Substitutions in a minibinder against holo-[acyl-carrier-protein] synthase

The target is bacterial holo-[acyl-carrier-protein] synthase.

Target sequence: MLGCDIIEIERIEKSILKFGDNFLKHILSDNEIVLYNKRGKKAEFAAGRFAAKEAVSKALGTGIGIDYRFTDIEILPNEHGKPYVYLKSQKKENIEISISHSRMNAVAVCIIKEAE

Starting binder sequence: NDEIMELLIEVLALVSRSPRNKEAIELFEEFEEIIEESGDDDEETEDEVEEIADKVKEIVKND

Folding the sequences together gives this model.
């Protein structure tokens, strides 16, 4: 199953500037906020996570706010930097995610493999 | 306000799914402006943002 999303980094940046941590806390989990801060509080990081969580939602065939909030979907690297997807804190090794960004856009692709 | 921010993010996700829908994008931008200008949660602001969110949901459903 495939999901893909793209978003303008500037749209996320404007929301961060207008609404601050309240906006970020509704997109990023606590663990992702630690990583965001560690990587210099870059709007492209938040935009990448937004696009990735939308891509996961599309691949699952659900809408955000029905089965999963944005913060219920976590994307965290292991010790080697490989991203892993967690749904409600459960690691989902059958969900693969790739995030890229240019100067203006963040894009994410999600592949959900069959568990059996 | 936690509820207003959850609604903003829900509408942003809907707009992201229909990026060529100019009406939905304009409504989302109006939504952001209303929240920014009020600065606080009041009943009039909550009613206005709910009405906009409903309009965006309808537009995206028909898209």
């Amino acid at each position: 199953m495939l999901g893909c999303d793209i978003i303008e980094i500037e749209r996320i940046e404007k929301s961060i500037l207008k609404f601050g941590d309240n906006f970020l806390k509704h997109i990023l989990s606590d663990n992702e906020i630690v990583l965001y801060n560690k990587r210099g509080k870059k709007a492209e990081f938040a935009a990448g996570r937004f696009a990735a969580k939308e891509a996961v939602s599309k691949a699952l065939g659900t809408g955000i706010g029905i089965d999963y909030r944005f913060t219920d979907i976590e994307i965290l690297p292991n010790e080697h930097g490989k991203p892993y997807v967690y749904l409600k804190s459960q690691k989902k090794e059958n969900i693969e995610i790739s995030i890229s960004h240019s100067r203006m856009n963040a894009v994410a692709v999600c592949i959900i493999k069959e568990a059996e | 306000n936690d509820e207003i921010m959850e609604l903003l993010i829900e509408v942003l996700a809907l707009v992201s799914r229909s990026p060529r829908n100019k009406e939905a994008i304009e409504l989302f931008e109006e939504f952001e402006e209303i929240i920014e200008e009020s600065g606080d949660d009041d009943e009039e602001t909550e009613d206005e943002v709910e009405e906009i969110a409903d309009k965006v949901k309808e537009i995206v459903k028909n898209d």

All structures and binding effects described here are predicted by computation, and none has been measured in a laboratory.

1. Q: Binder Ile35, in helix 2, rests against target Phe19. What is the expected affinity change for the I35T variant? A: A decrease, so the starting design remains the current lead. The candidate cannot be placed on the target with confidence, which leaves the contacts of Thr35 unknown. A smaller, more polar side chain may be a poorer partner for the aromatic ring.

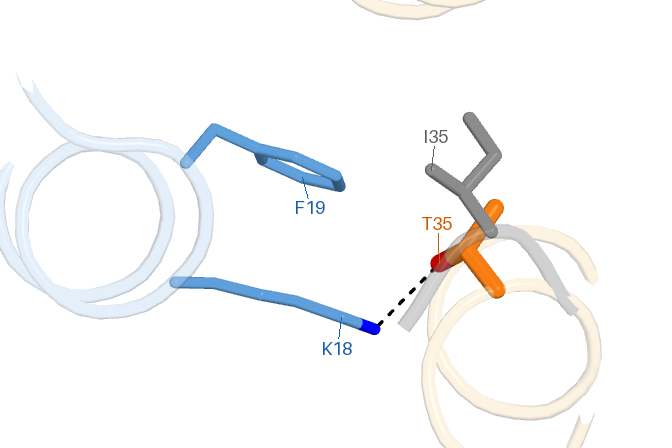
I35T beside target Lys18 and Phe19, with the old side chain in gray, the new one in orange and target residues in blue. Throughout, dashed lines are the polar contacts of just the one model drawn; the text counts only contacts that most of the models share.

2. Q: Binder Ile9, in helix 1, sits against target Phe23, Ile27 and Phe70. Is I9T predicted to do anything to binding at all? A: Not really, it's about neutral, and the current lead stays. Thr9 keeps Phe23 and Ile27 and exchanges Phe70 for target His26, while binder Glu32 loses touch with target Phe19. Threonine is branched like isoleucine and may preserve enough of the fit here.

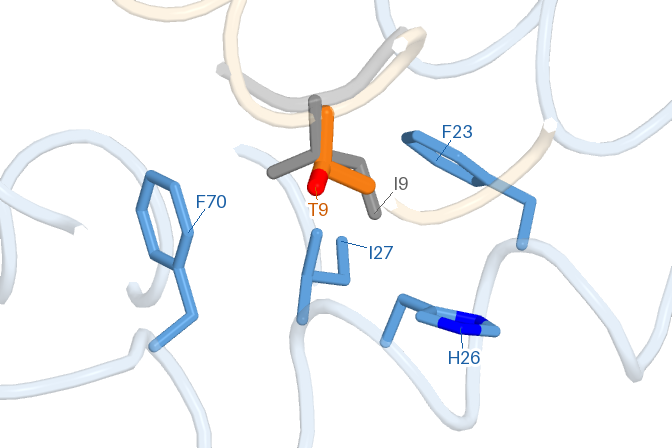
I9T with target Phe23, His26, Ile27 and Phe70.

3. Q: Binder Glu48, in helix 3, has no lasting contact with the target. Does E48R disrupt the binder's modelled association with the target? A: No, association is promoted, and this candidate becomes the current lead. Arg48 makes no lasting contact either. Elsewhere, binder Leu8 gains target Phe23 and binder Glu32 settles against target Lys18, while binder Ala13 loses target Phe70. The effect is presumably indirect, perhaps through making a very acidic binder less negative.

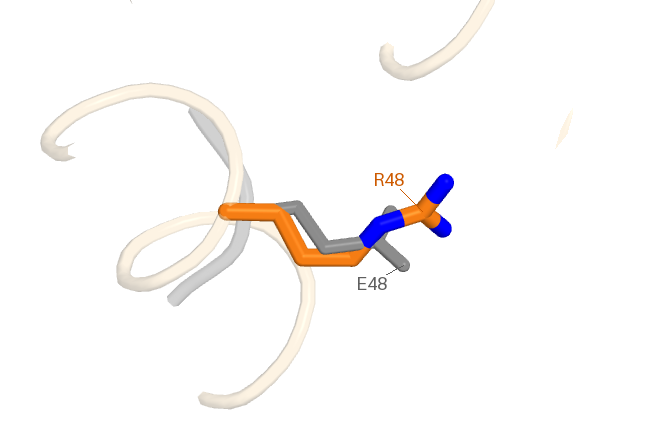
E48R, with no target residue near enough to be drawn.

4. Q: Binder Leu8, in helix 1, lies against target Phe19 and Phe23. What is the expected affinity change for the L8Y variant? A: An increase, and L8Y joins E48R in the current lead. Tyr8 keeps both phenylalanines and also touches and hydrogen-bonds to target Ser15. Binder Ala13 gains target Phe50, although binder Glu32 loses its bond to Ser15 and binder Glu29 its salt bridge with target Arg11. Tyrosine probably suits this spot by offering a ring to the aromatic patch and a hydroxyl to its polar edge.

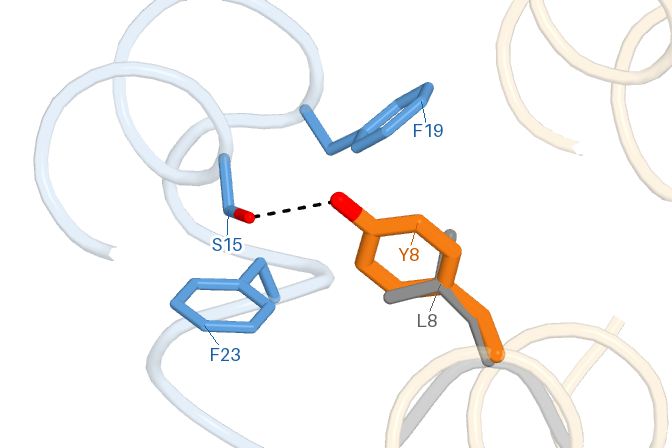
L8Y with target Ser15, Phe19 and Phe23.

5. Q: Binder Phe28, in helix 2, only grazes target Arg11 in the current lead. Is F28Y predicted to do anything to binding at all? A: Yes, it weakens it greatly, and Phe28 stays. Tyr28 brushes target Arg11 and Ser15. Binder Ser16 gains a hydrogen bond to the backbone of target Ile6, but binder Glu32 loses target Lys18. These shifts hardly explain so large an effect; the position may depend on the exact shape and nonpolar character of phenylalanine.

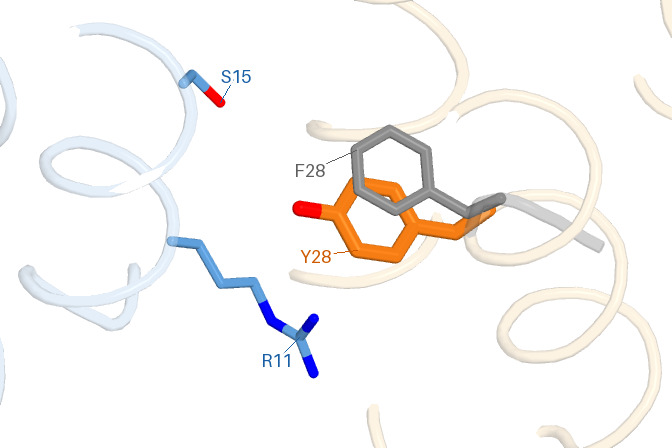
F28Y with target Arg11 and Ser15.

6. Q: Binder Glu32, in helix 2, leans on target Lys18. Does E32L disrupt the binder's modelled association with the target? A: Yes, association is severely disrupted, and the substitution is dropped. Leu32 contacts target Phe19 instead, and binder Asp2 loses its hydrogen bond to target His26. A new hydrophobic contact apparently cannot replace a negative charge near the positive target residues Lys18 and Arg11.

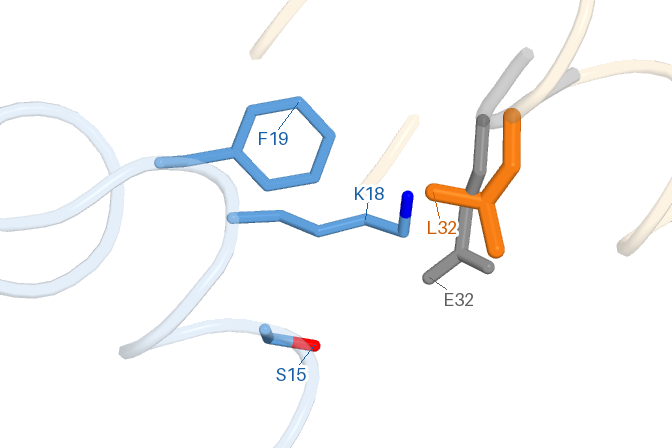
E32L with target Ser15, Lys18 and Phe19.

7. Q: Binder Ser16, in helix 1, touches Ile7 on a target strand. What is the expected affinity change for the S16N variant? A: An increase, so the current lead now carries E48R, L8Y and S16N. Asn16 keeps Ile7 and hydrogen-bonds to target Asp5 and the backbone of target Ile6. Binder Glu32 gains a salt bridge with target Arg11 and binder Glu6 meets target His26, while binder Ala13 loses target Phe50. The amide, able to both donate and accept hydrogen bonds, seems to have the right reach for this strand.

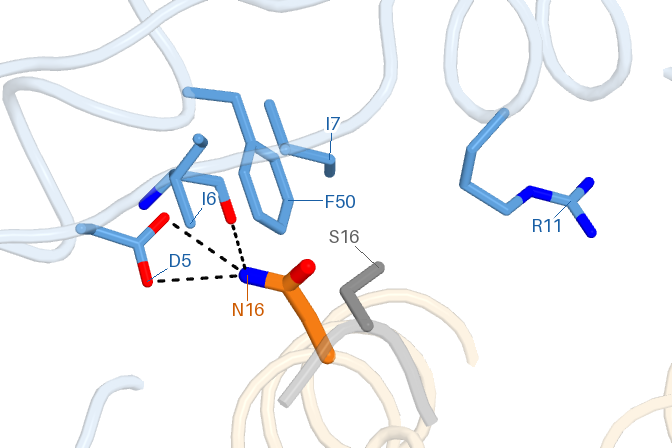
S16N with target Asp5, Ile6, Ile7, Arg11 and Phe50.

8. Q: Binder Ala13, in helix 1, makes only glancing contact with target Phe50 and Glu54. Is A13R predicted to do anything to binding at all? A: Not really, it's about neutral, and Ala13 is kept. Arg13 lies against target Phe50, Glu54, Ile64 and Phe70, with a salt bridge to Glu54 and a hydrogen bond to target Ser57. Binder Glu6 trades target His26 for a salt bridge with target Arg69, and binder Glu10 and Leu14 reach Ile64. However, binder Ile9 loses Phe70 and binder Asn16 loses its bond to the target backbone. The gains and losses may simply cancel.

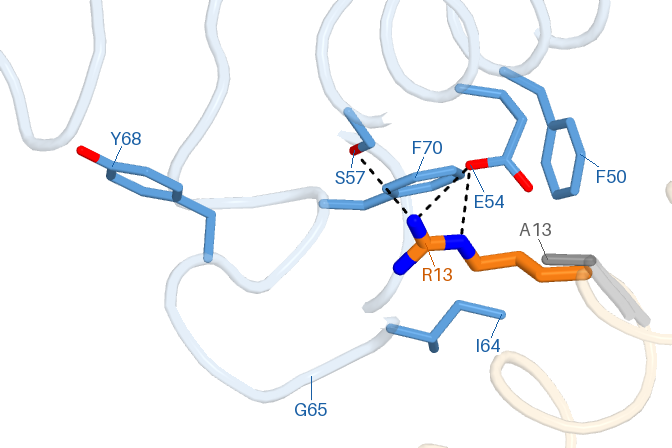
A13R with nearby target residues, including Phe50, Glu54, Ser57, Ile64 and Phe70.

9. Q: Binder Glu32 now forms a salt bridge with target Arg11 as well as resting on target Lys18. Does E32N disrupt the binder's modelled association with the target? A: Yes, association is strongly disrupted, and Glu32 stays. Asn32 hydrogen-bonds to Lys18, but the salt bridge is gone. Binder Glu6, Phe28 and Glu36 lose their contacts with target His26, Arg11 and Phe19, respectively. Since nonpolar leucine and polar asparagine both fare badly, glutamate's charge, perhaps with its reach, is probably what matters.

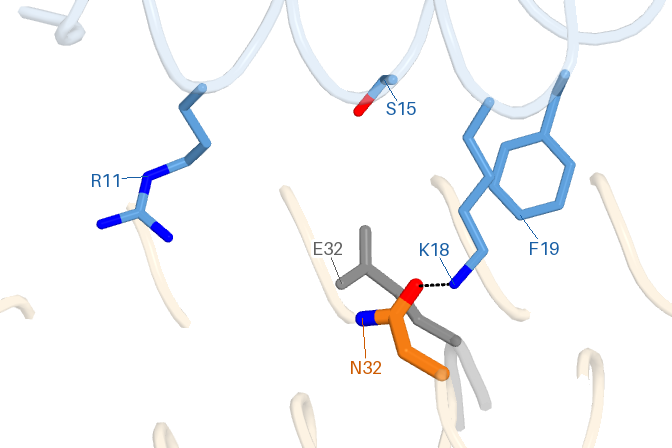
E32N with target Arg11, Ser15, Lys18 and Phe19.

10. Q: Binder Ile4, near the start of helix 1, has no persistent target contact. What is the expected affinity change for the I4Q variant? A: A decrease, so the current lead is unchanged. Gln4 also stays clear of the target, and the contacts offer no explanation. Isoleucine may help hold the binder's own helices together.

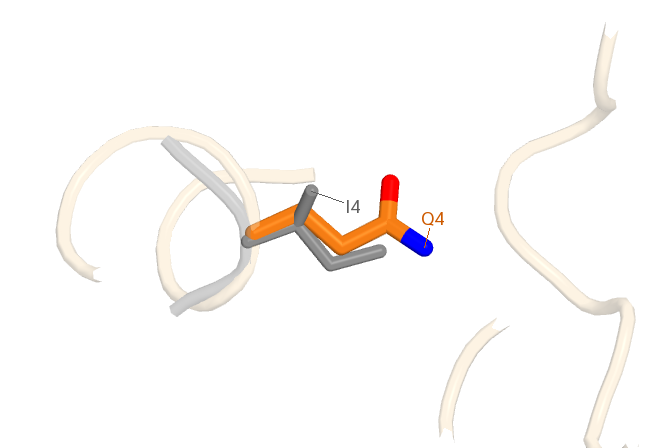
I4Q, with no target residue within drawing range.

11. Q: Binder Glu10, in the middle of helix 1, just brushes target Ile64. Is E10P predicted to do anything to binding at all? A: Yes, it weakens it, and the candidate is set aside. Pro10 has no lasting target contact. Binder Asp2 gains a salt bridge with target Lys25, but binder Glu6 loses target His26, and binder Glu32 loses target Arg11 and Lys18. Losing glutamate may itself be costly, and proline, which lacks a backbone NH, may also distort the main binding helix.

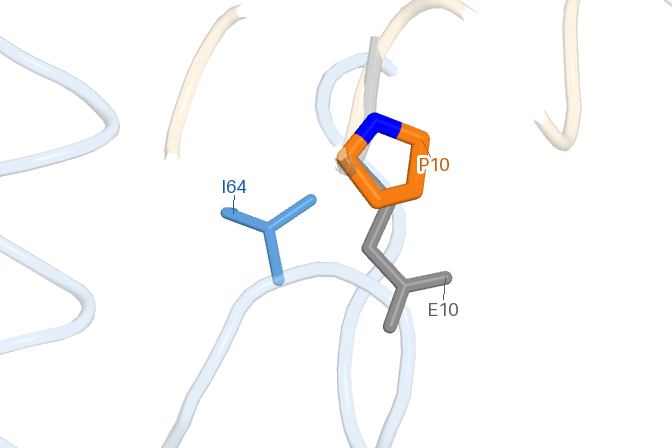
E10P with target Ile64.

12. Q: Binder Phe28 sits against target Arg11 in the current lead. Does F28A disrupt the binder's modelled association with the target? A: Yes, association is disrupted, though less than with tyrosine, and Phe28 is retained. Ala28 does not reach the target. Binder Tyr8 sits less closely against target Ser15, binder Leu12 loses Arg11, and binder Glu32 shifts from target Lys18 to Phe19. The ring may therefore help position its neighbours at the interface.

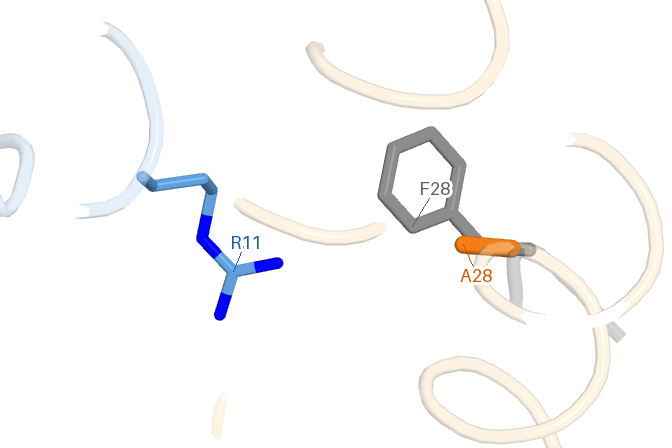
F28A with target Arg11.

13. Q: Binder Glu10 still has only marginal contact with Ile64, in a target loop. What is the expected affinity change for the E10F variant? A: A decrease, and the current lead stands. Phe10 merely skims Ile64 too, so the contacts do not account for the result. Taken with proline, it suggests that this position prefers a polar, helix-friendly residue such as glutamate.

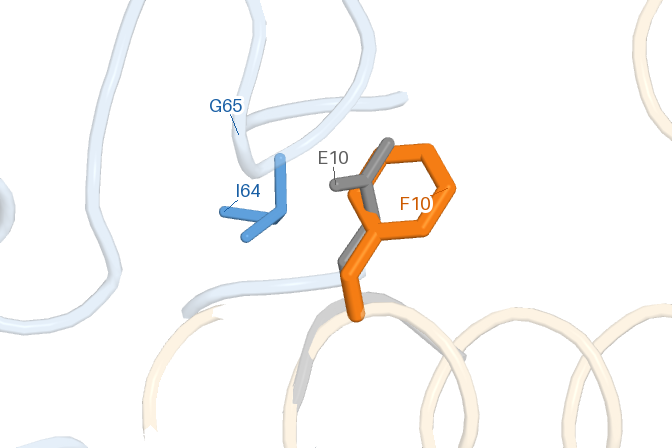
E10F with target Ile64 and Gly65.

14. Q: The ring of binder Phe28 lies on target Arg11. Is F28L predicted to do anything to binding at all? A: Yes, it weakens it sharply, and is not carried forward. Leu28 scarcely reaches Arg11, and binder Glu32 loses its salt bridge with that residue. Binder Arg17 also moves off target Lys58, giving up a contact but easing a like-charge pairing. Hydrophobicity alone seems insufficient at position 28, although it is unclear why leucine fares worse than alanine.

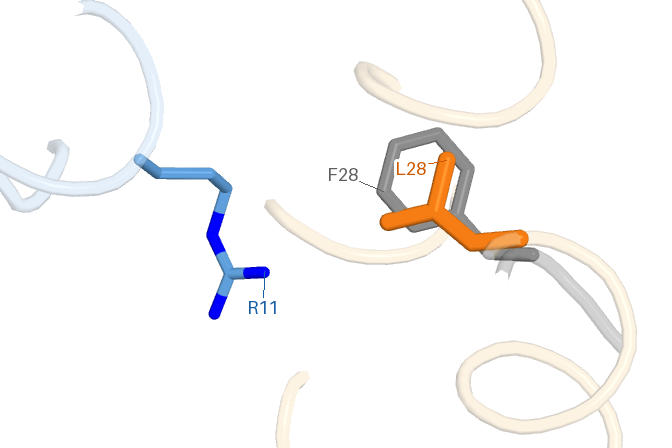
F28L with target Arg11.

15. Q: Binder Asn1, in the loop at the chain's start, lightly touches target Asn22. Does N1S disrupt the binder's modelled association with the target? A: No, association is essentially unaffected, and the current lead keeps Asn1. Ser1 makes no lasting target contact. The light touch at this probably mobile end seems to contribute little.

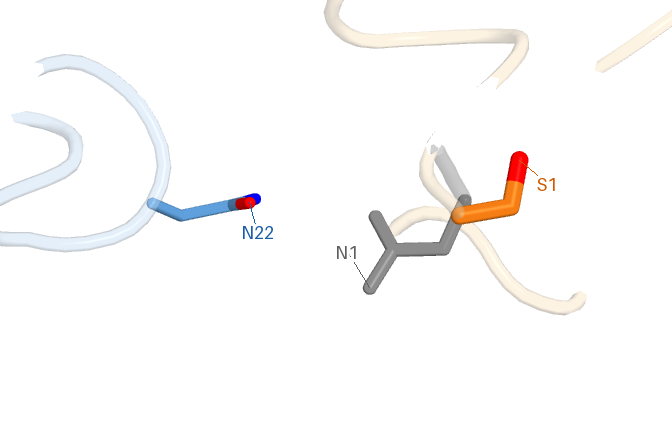
N1S with target Asn22.

16. Q: Binder Phe28 remains in contact with target Arg11. What is the expected affinity change for the F28H variant? A: A large decrease, so Phe28 stays. His28 only grazes Arg11. Binder Glu32 loses its salt bridge with Arg11 and binder Glu36 no longer lies along target Lys18, while the like-charge pairing of binder Arg17 and target Lys58 eases. With tyrosine, alanine, leucine and histidine all falling short, the site appears to want a ring that is both nonpolar and of phenylalanine's size.

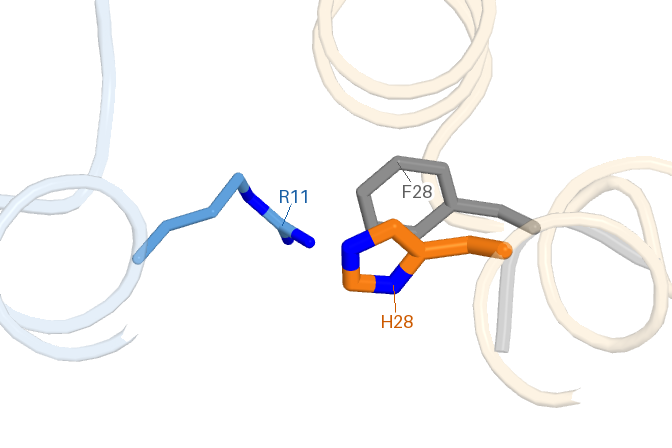
F28H with target Arg11.

17. Q: Binder Asn16 touches target Ile7 and hydrogen-bonds to target Asp5 and the backbone of target Ile6. Is N16Q predicted to do anything to binding at all? A: Yes, it weakens it, and Asn16 is kept. Gln16 retains Ile7 but loses the hydrogen bonds. Its extra methylene probably carries the amide out of position, whereas the original serine was likely too short to make the same bonds.

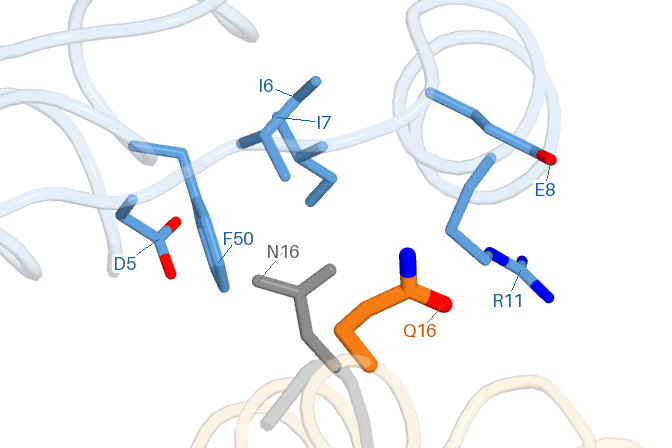
N16Q with nearby target residues, including Asp5, Ile6 and Ile7.

18. Q: Binder Met5, in helix 1, nestles among target Phe19, Asn22, Phe23 and His26. Does M5I disrupt the binder's modelled association with the target? A: Yes, association is disrupted, and Met5 stays. Ile5 keeps the other partners but loses Phe23, which binder Leu12 loses too. The Glu32 salt bridge to target Arg11 breaks, and binder Glu36 no longer lies along target Lys18. Long, flexible methionine probably reaches where the shorter, branched isoleucine cannot.

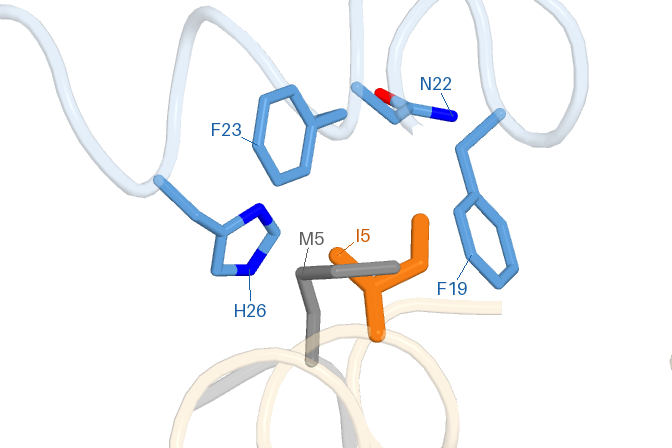
M5I with target Phe19, Asn22, Phe23 and His26.

The best design overall is candidate 7, carrying L8Y, S16N and E48R. It is predicted to bind far better than the starting design, and its interface is modelled with confidence.

Final binder sequence: NDEIMELYIEVLALVNRSPRNKEAIELFEEFEEIIEESGDDDEETEDRVEEIADKVKEIVKND

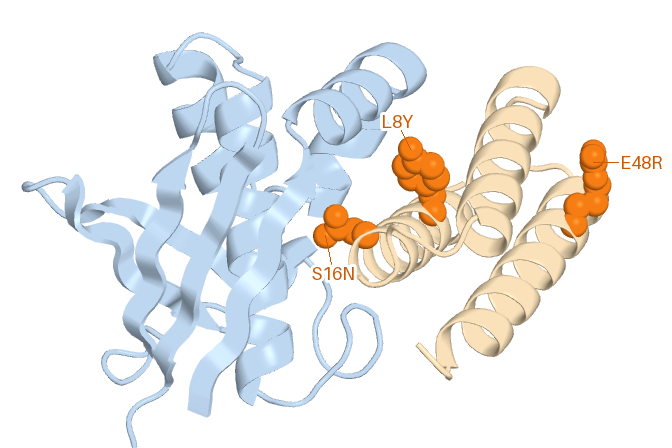
The final complex, with the target in pale blue, the binder in pale orange and the side chains that differ from the start as orange spheres.

The predictions favor a binder whose helix 1 covers the target's hydrophobic patch of Phe19, Phe23, Ile27, Phe50 and Phe70. Binder position 5 does best with flexible methionine, and position 8 with tyrosine, which also bonds to target Ser15. Binder Ile9 and Leu12 complete the cover, although position 9 tolerates threonine and Leu12 is untested. At position 16, asparagine has the favored length for bonding to the target strand at Asp5 and Ile6.

On helix 2, the predictions favor phenylalanine at 28 against target Arg11, glutamate at 32 near target Arg11 and Lys18, and isoleucine at 35 against target Phe19. Binder Glu36 adds a salt bridge to Lys18. Away from the interface, Arg48 and Ile4 are preferred, for reasons the contacts do not reveal.

The changes most worth avoiding are replacing binder Phe28 and removing the charge of binder Glu32. Proline or phenylalanine at position 10 is also disfavored, and extra contacts, such as those of arginine at 13, need not improve predicted binding when existing ones are lost in exchange.